The target was an Activator of Hsp90 ATPase homologue 1/2-like C-terminal domain-containing protein from a Euryarchaeota archaeon, and the sequence used may represent just one domain of it. Its binding site lay across a largely hydrophobic helix face and the neighbouring strands and loops. The binder was a nanobody (VHH), numbered sequentially along its chain rather than by an antibody scheme.

Target sequence: MEENILKEVARERRLTKIIDSPPDKVFNAWIDPLQLRAWWGPHDFTSREVMIEPRVGGKFSVEMEDEDGRIFPMRGVFHEFQEPSRLVFTTSVIYDPDGRPLEALNTIIFNGKEGGTEVVWAWKAIDPAPTAIVSVALMGFDKVTTDSLSRLSELMTRVSI

Starting nanobody: QVQLVESGGGLVQAGGSLRLSCAASGSILEFNVMGWYRQAPGKQRELVAAIAVNGVITYADSVKGRFTISRDNAKNTVYLQMNSLKPGDTAVYYCNLQSFRFYISDHYWGQGTQVTVSS

Modelled complex:
Amino acid sequence: MEENILKEVARERRLTKIIDSPPDKVFNAWIDPLQLRAWWGPHDFTSREVMIEPRVGGKFSVEMEDEDGRIFPMRGVFHEFQEPSRLVFTTSVIYDPDGRPLEALNTIIFNGKEGGTEVVWAWKAIDPAPTAIVSVALMGFDKVTTDSLSRLSELMTRVSI
Amino acid sequence: QVQLVESGGGLVQAGGSLRLSCAASGSILEFNVMGWYRQAPGKQRELVAAIAVNGVITYADSVKGRFTISRDNAKNTVYLQMNSLKPGDTAVYYCNLQSFRFYISDHYWGQGTQVTVSS
């Protein structure tokens, strides 16, 4: 049962998007708090408090706010920082007020393509959170990453910032 | 606010069975994860079983093969069938419903029902 559940959920997701901007500019959008604030999160969310310490061991922190004013904090730490080609960082959210956080590892690869960048965003659950709970969180994270990449593409190609 | 009422606890001999029920005051289809937790005296509360809206189920290792979680959407009720009970299963059992917004959830708890397994 656990083996079958892990296989079905996979506990990881991978998304790819071509962005019409050079790798150095696309990479900088992850590490510049003003830029990250503009593109991170679902389409109906805003990002308020953004803190980026762009180095291995540095903090990654964002607070998303939904349309009703609810705050969704996300905290993490950079594990790998290789400008302009690769980022690896954790994200952690509290899914239970008295429980353990749900923690994930994000790997972002920036591959140069003709005039643009292929962004690969891989997400993997790395905590012992119950598989049933992780499976629902993965569905939500897929939406977050998909919307974020769409917003990033708009930011990079339509500079009406 | 949803209200949860657990029932079905009690005293049982080792090797026996109990069926816990958790009746919700509203539709359980509005929740993403339904589950049972337990807390024994002097121990931390632990997950026993959970079922997600997408059908994924988790059991604690200590109860696999003995316990079965299920739900009846028409009755807005979540069940825990507990077979082959052991003294180590003695605890207060809590029903839990979770409402997710993306990967962040709100939790709703019942008041708990005592299960006592005597040898």
């Amino acid at each position: 049962m656990e083996e079958n559940i892990l296989k079905e959920v996979a506990r990881e997701r991978r998304l790819t998007k071509i962005i019409d901007s050079p790798p150095d500019k696309v990479f900088n959008a992850w590490i510049d708090p003003l830029q990250l604030r503009a593109w991170w999160g679902p389409h109906d969310f805003t990002s308020r408090e953004v803190m980026i310490e762009p180095r291995v061991g540095g903090k990654f922190s964002v607070e998303m706010e939904d349309e009703d004013g609810r705050i969704f904090p996300m905290r993490g730490v950079f594990h790998e920082f290789q400008e302009p080609s690769r980022l690896v960082f954790t994200t952690s959210v509290i899914y239970d007020p008295d429980g353990r956080p749900l923690e994930a590892l994000n790997t972002i690869i920036f591959n140069g393509k003709e005039g643009g960048t292929e962004v690969v965003w891989a997400w993997k659950a790395i905590d012992p959170a119950p598989t049933a709970i992780v499976s629902v969180a993965l569905m939500g994270f897929d939406k977050v990453t998909t919307d974020s990449l769409s917003r990033l593409s708009e930011l990079m190609t339509r500079v009406s910032i | 606010q949803v209200q949860l009422v657990e029932s079905g606890g009690g005293l049982v001999q080792a090797g026996g069975s109990l069926r816990l029920s958790c009746a919700a005051s509203g539709s359980i289809l509005e929740f993403n994860v339904m589950g049972w937790y337990r807390q024994a005296p002097g121990k931390q509360r632990e997950l026993v079983a959970a079922i997600a809206v997408n059908g994924v189920i988790t059991y604690a290792d200590s109860v696999k093969g003995r316990f079965t979680i299920s739900r009846d959407n028409a009755k807005n009720t979540v069940y825990l069938q507990m077979n082959s009970l052991k003294p180590g299963d003695t605890a207060v059992y809590y029903c839990n419903l979770q409402s997710f917004r993306f990967y962040i959830s709100d939790h709703y708890w019942g008041q708990g029902t005592q299960v006592t397994v005597s040898s």

At the start, CDR1 and CDR2 lay against the target's helix around A132, S135 and V136. CDR3 reached from that helix to the strands bearing F72 and Y95 and to the acidic pair D66 and E67. All structures and binding changes described here were computed, not measured in a laboratory. Each mutant was built from, and compared with, the best design up to that point, called the reference.

## Mutant 1: T58D

T58D, in CDR2, was predicted to boost binding. The threonine had packed on the target's P130 and hydrogen-bonded to the backbone of T131 and A132, whereas the aspartate packed against T131 and A132. Aspartate often suits the beginning of a helix, where backbone NH groups lack partners, and that may have helped here. The contacts alone did not explain the gain, since several were lost, including that of the binder's L47 with P130. This mutant became the reference.

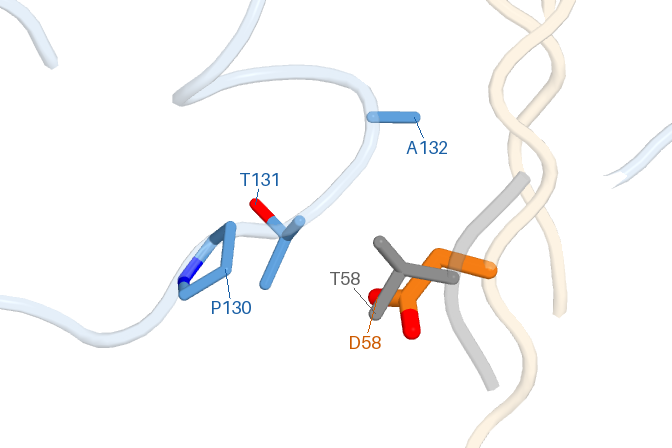
T58D beside target residues P130, T131 and A132, with the old side chain in gray, the new one in orange and the target's residues in blue. Each close-up shows one of several predicted models, with close polar atoms joined by dashes; the text follows the consensus of the predictions, so the two can differ.

## Mutant 2: H107L

Binding was predicted to diminish sharply with H107L, in CDR3. In the reference, the histidine had no stable contact with the target, while the leucine packed on the target's P97. Elsewhere, the binder's R101 gained a salt bridge to D44 and stopped packing on D66. These changes did not account for so large a drop, but they showed that an added hydrophobic contact need not help. The mutation was discarded.

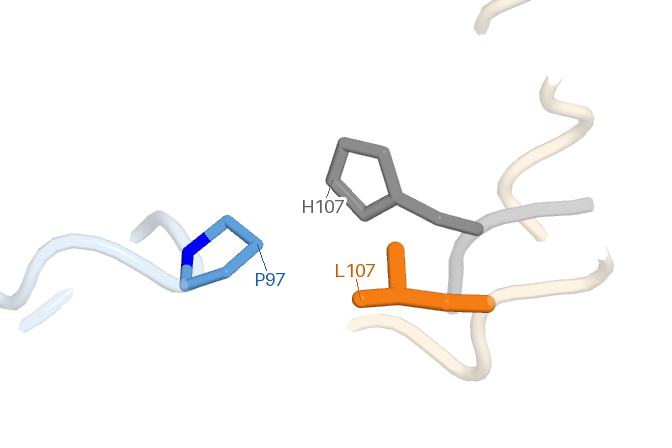
H107L next to the target's P97.

## Mutant 3: I104R+D106E

The CDR3 pair I104R+D106E was predicted to boost binding. The arginine kept the isoleucine's packing on the target's F72 and added a hydrogen bond to the backbone of I71. Its long stem can lie on an aromatic ring while its tip reaches a polar partner. The binder's D106 had formed a salt bridge with the target's R70, but the glutamate found no lasting contact. The binder's R101 also picked up packing on F45, though it now sat near the like-charged R70. Neither mutation could be credited separately, and both entered the reference.

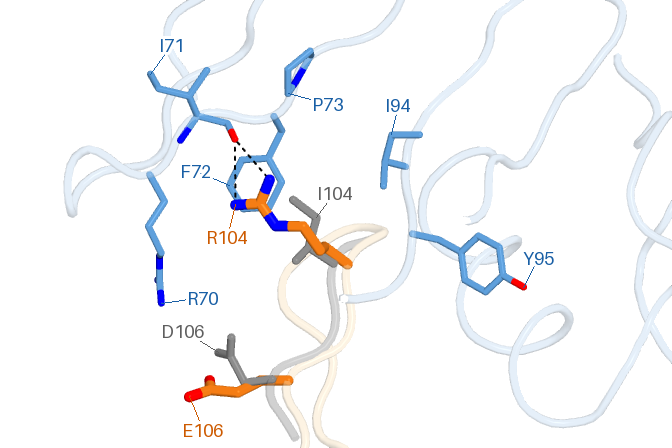
I104R+D106E, with target residues including R70, I71 and F72.

## Mutant 4: N32L+R101V

N32L+R101V was predicted to diminish binding greatly. In CDR1, leucine packed on the target's V136 just as asparagine had. In CDR3, R101 had packed on the target's F45, D66, R70 and F72 and formed salt bridges with D66 and E67. The short, uncharged valine touched only R70 and F72. Losing the salt bridges was the likelier cause, although N32L may have contributed. The reference stayed as it was.

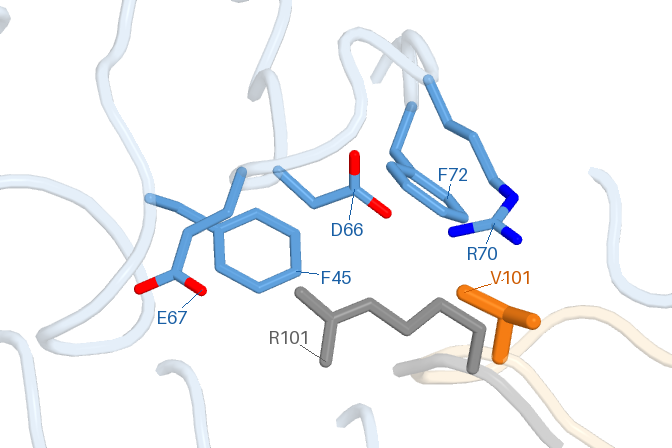
R101V among the target's F45, D66, E67, R70 and F72.

## Mutant 5: D58R+F100V+Y103K

A steep fall in binding was predicted for D58R+F100V+Y103K. The mutant could not be placed reliably on the target, so only the old contacts offered clues. D58 had sat against the target's T131 and A132, F100 had covered V136 and A137, and Y103 had packed on F72, V93 and I94. Reversing a charge, shrinking an aromatic residue and bringing lysine to a hydrophobic patch could each have been costly. None of the mutations was kept.

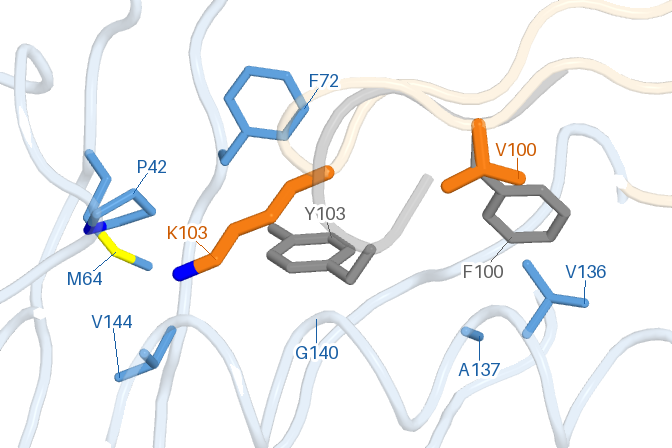
Y103K and F100V laid onto the reference's pose, with target residues including M64, F72, V136 and A137.

## Mutant 6: D58T+Y103G

D58T+Y103G, which restored the original threonine in CDR2, was predicted to diminish binding severely. Like the aspartate, T58 hydrogen-bonded to the backbone of the target's A132. Glycine, having no side chain, only grazed F72 and I94, and the tyrosine's packing on V93 and hydrogen bond to the P73 backbone disappeared. The nanobody also shifted on the target. Removing the ring probably did much of the damage, though undoing the first mutation may have added to it. The pair was dropped.

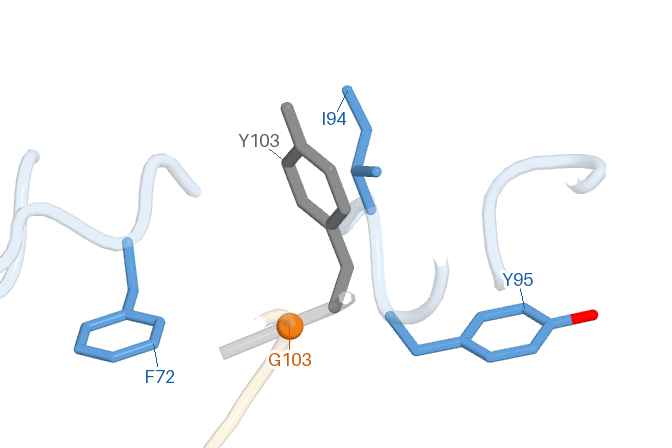
Y103G near the target's F72, I94 and Y95, with the reference binder laid onto the mutant's pose.

## Mutant 7: N54K+R101W

For N54K+R101W, the prediction was greatly diminished binding. N54, in CDR2, had hydrogen-bonded to the target's S135, whereas the lysine merely brushed the target's K7. Tryptophan at 101 packed only on F45 and could not form salt bridges with D66 and E67. The binder's S105 also lost its backbone-to-backbone hydrogen bond with Y95. Bulk appeared to be a poor substitute for charge, but both mutations removed polar contacts, so their effects could not be separated. Neither was retained.

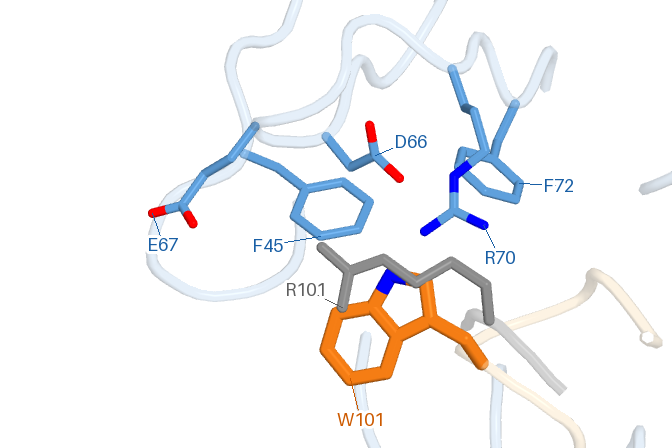
R101W with the target's F45, D66, E67, R70 and F72.

## Mutant 8: V56L

The single CDR2 mutation V56L was predicted to diminish binding substantially. Valine and leucine both packed on the target's A132, so the local contacts did not explain the result. The differences lay in CDR3, where Q98 and F100 gained contacts with the target's Y95, while Q98 lost I133 and F102 lost G140. The longer side chain may have altered how the whole nanobody sat. The reference was unchanged.

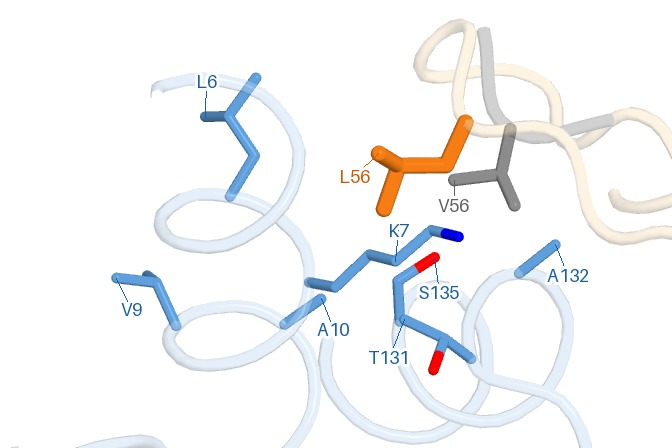
V56L near the target's T131, A132 and S135, with K7 and its neighbours also drawn.

## Mutant 9: Y103H

Y103H was predicted to diminish binding by a wide margin. Histidine still packed on the target's F72 and made hydrogen bonds with the backbone of V93 and Y95. However, it gave up the tyrosine's packing on V93 and I94 and its hydrogen bond to the P73 backbone. Because nothing else was mutated, the loss could be traced to this position. The smaller, more polar ring probably covered the hydrophobic surface less well, and tyrosine stayed in the reference.

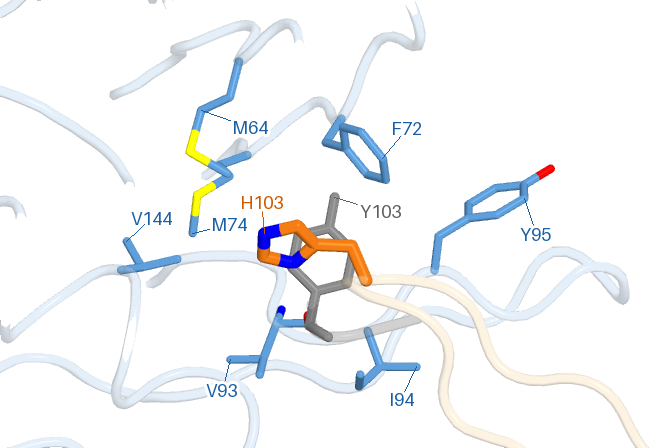
Y103H amid target residues including F72, V93, I94 and Y95.

## Mutant 10: F102Y+Y103R+S105K

Predicted binding diminished drastically with F102Y+Y103R+S105K, all in CDR3. No trustworthy arrangement of the complex emerged. In the reference, F102 had nestled among the target's P42, F45, M64, F72, G140 and V144, with Y103 packed alongside and S105 hydrogen-bonded to the Y95 backbone. Adding a hydroxyl and positive charges to this mostly nonpolar region plausibly disrupted it, though no single mutation could be blamed. All were set aside.

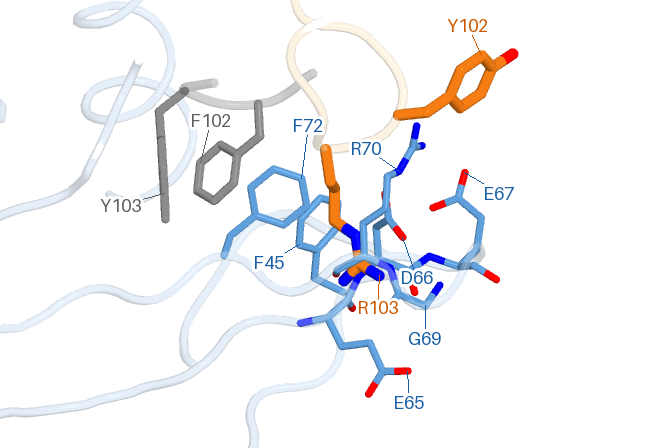
F102Y and Y103R laid onto the reference's pose, with target residues including F45, D66, E67 and F72.

## Mutant 11: Y103P+S105A

Y103P+S105A was predicted to diminish binding heavily. Proline packed on the target's F45 and F72 but did not reach V93 or I94. Alanine rested on Y95 without the serine's hydrogen bonds to that residue's backbone. The nanobody moved, bringing its L47 and D58 against the target's P130. Proline restricts backbone shape and alanine lacks a hydroxyl, so both may have unsettled CDR3. The reference was kept.

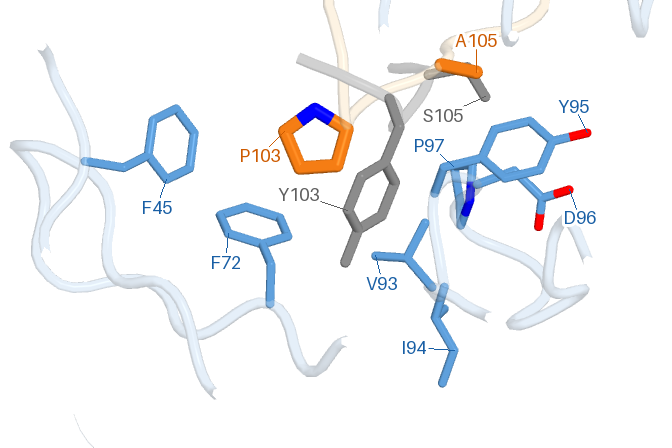
Y103P+S105A, with target residues including F45, F72, V93, I94 and Y95.

## Mutant 12: Y59G+R101L

A large loss of binding was predicted for Y59G+R101L. Position 59, in CDR2, had no consistent target contact with either residue, although glycine might have loosened the nanobody's own structure. Leucine at 101 packed on the target's R70 and F72 but lost F45 and the salt bridges to D66 and E67. As with valine, removing the positive charge near R70 seemed not to compensate for losing the acidic partners. Neither mutation was carried forward.

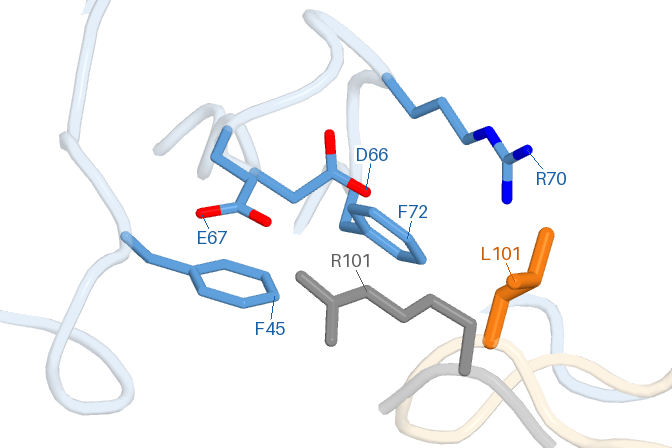
R101L beside the target's F45, D66, E67, R70 and F72.

## Mutant 13: V33I

V33I, in CDR1, was predicted to diminish binding, clearly though less severely. Isoleucine packed on the target's I133 and V136, as valine had, but the binder's Q98 lost its contact with I133. The extra methyl group may have crowded a space that valine already filled. Valine was retained.

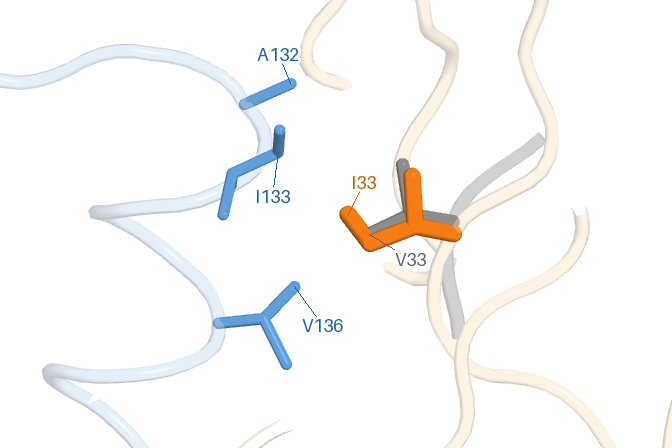
V33I against the target's A132, I133 and V136.

## Mutant 14: A50F+D58N

The CDR2 pair A50F+D58N was predicted to diminish binding steeply. The mutant's position on the target was too uncertain for its contacts to be read. A50 had lightly touched the target's A132, so a phenyl ring may not have fitted there. D58N also removed the negative charge beside T131 and A132 at the beginning of the helix. Either could have mattered, and both were discarded.

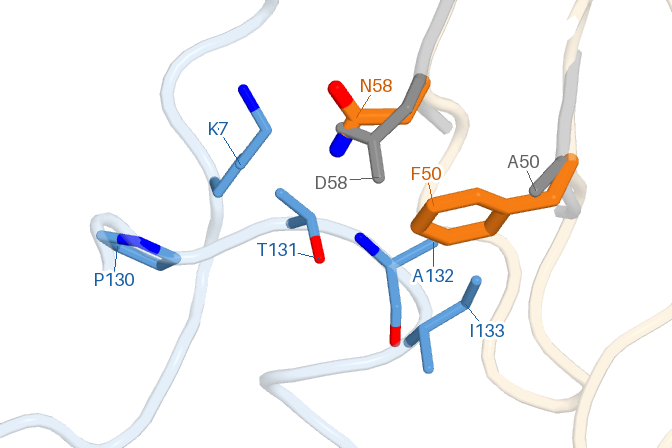
D58N and A50F laid onto the reference's pose, with target residues including P130, T131, A132 and I133.

## Mutant 15: V56L+S99L+R104M

V56L+S99L+R104M was predicted to boost binding. L56 packed on the target's A132 like the valine before it, and position 99, in CDR3, had no persistent target contact as serine or leucine. Methionine kept the arginine's packing on F72 but lost its hydrogen bond to the I71 backbone. Meanwhile, the binder's F31 gained packing on V136, M139 and G140, as N32 left V136.

The new aromatic contact, or the removal of a positive charge near the target's R70, may have helped. V56L alone had been predicted to diminish binding greatly, so its companions apparently outweighed or changed its effect. All three mutations entered the reference.

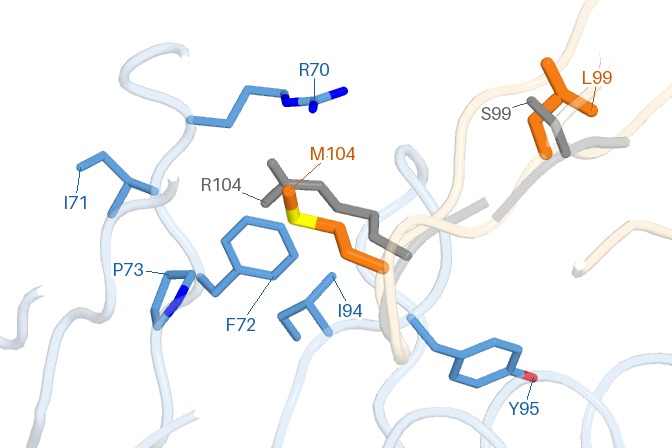
R104M and S99L, with target residues including R70, I71 and F72.

## The resulting design and what the target favors

Mutant 15 was the best design overall, differing from the start by V56L+T58D+S99L+R104M+D106E. Its interface was modelled with confidence, and its predicted binding was far better than that of the starting nanobody.

Final nanobody: QVQLVESGGGLVQAGGSLRLSCAASGSILEFNVMGWYRQAPGKQRELVAAIAVNGLIDYADSVKGRFTISRDNAKNTVYLQMNSLKPGDTAVYYCNLQLFRFYMSEHYWGQGTQVTVSS

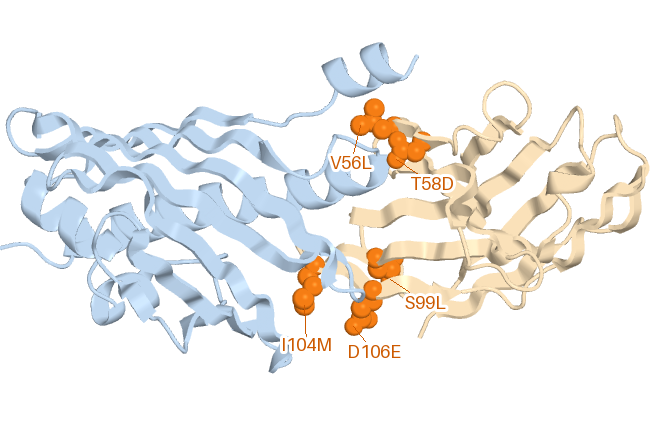
The whole final complex, with the target in pale blue, the binder in pale orange and the side chains that differ from the start as orange spheres.

The predictions favored a CDR3 with an aromatic core. In the final model, the binder's F100 covered the target's V136 and A137, F102 lay against P42, F45, G140, K143 and V144, and Y103 sat among M64, F72, M74, V93, A137, F141 and V144. The evidence was firmest for tyrosine at 103, where even histidine alone was costly. Around this core, the predictions favored arginine at 101 to pair with the target's D66 and E67, although it was only ever replaced alongside another mutation. Position 104 accepted different side chains able to lie on F72, while S105 held the Y95 backbone and H107 hydrogen-bonded to D96.

Along the target's helix, the favored binder had aspartate at 58 beside T131 and A132, N54 hydrogen-bonded to S135, valine at 33 against I133 and V136, and F31 over V136, M139 and G140. The predictions argued against small or charged residues at 103, hydrophobic replacements at 101 or 107, and extra bulk at 33 or, more tentatively, 50. Leucine at 56 was favored only together with S99L+R104M, so it should not be treated as an improvement on its own.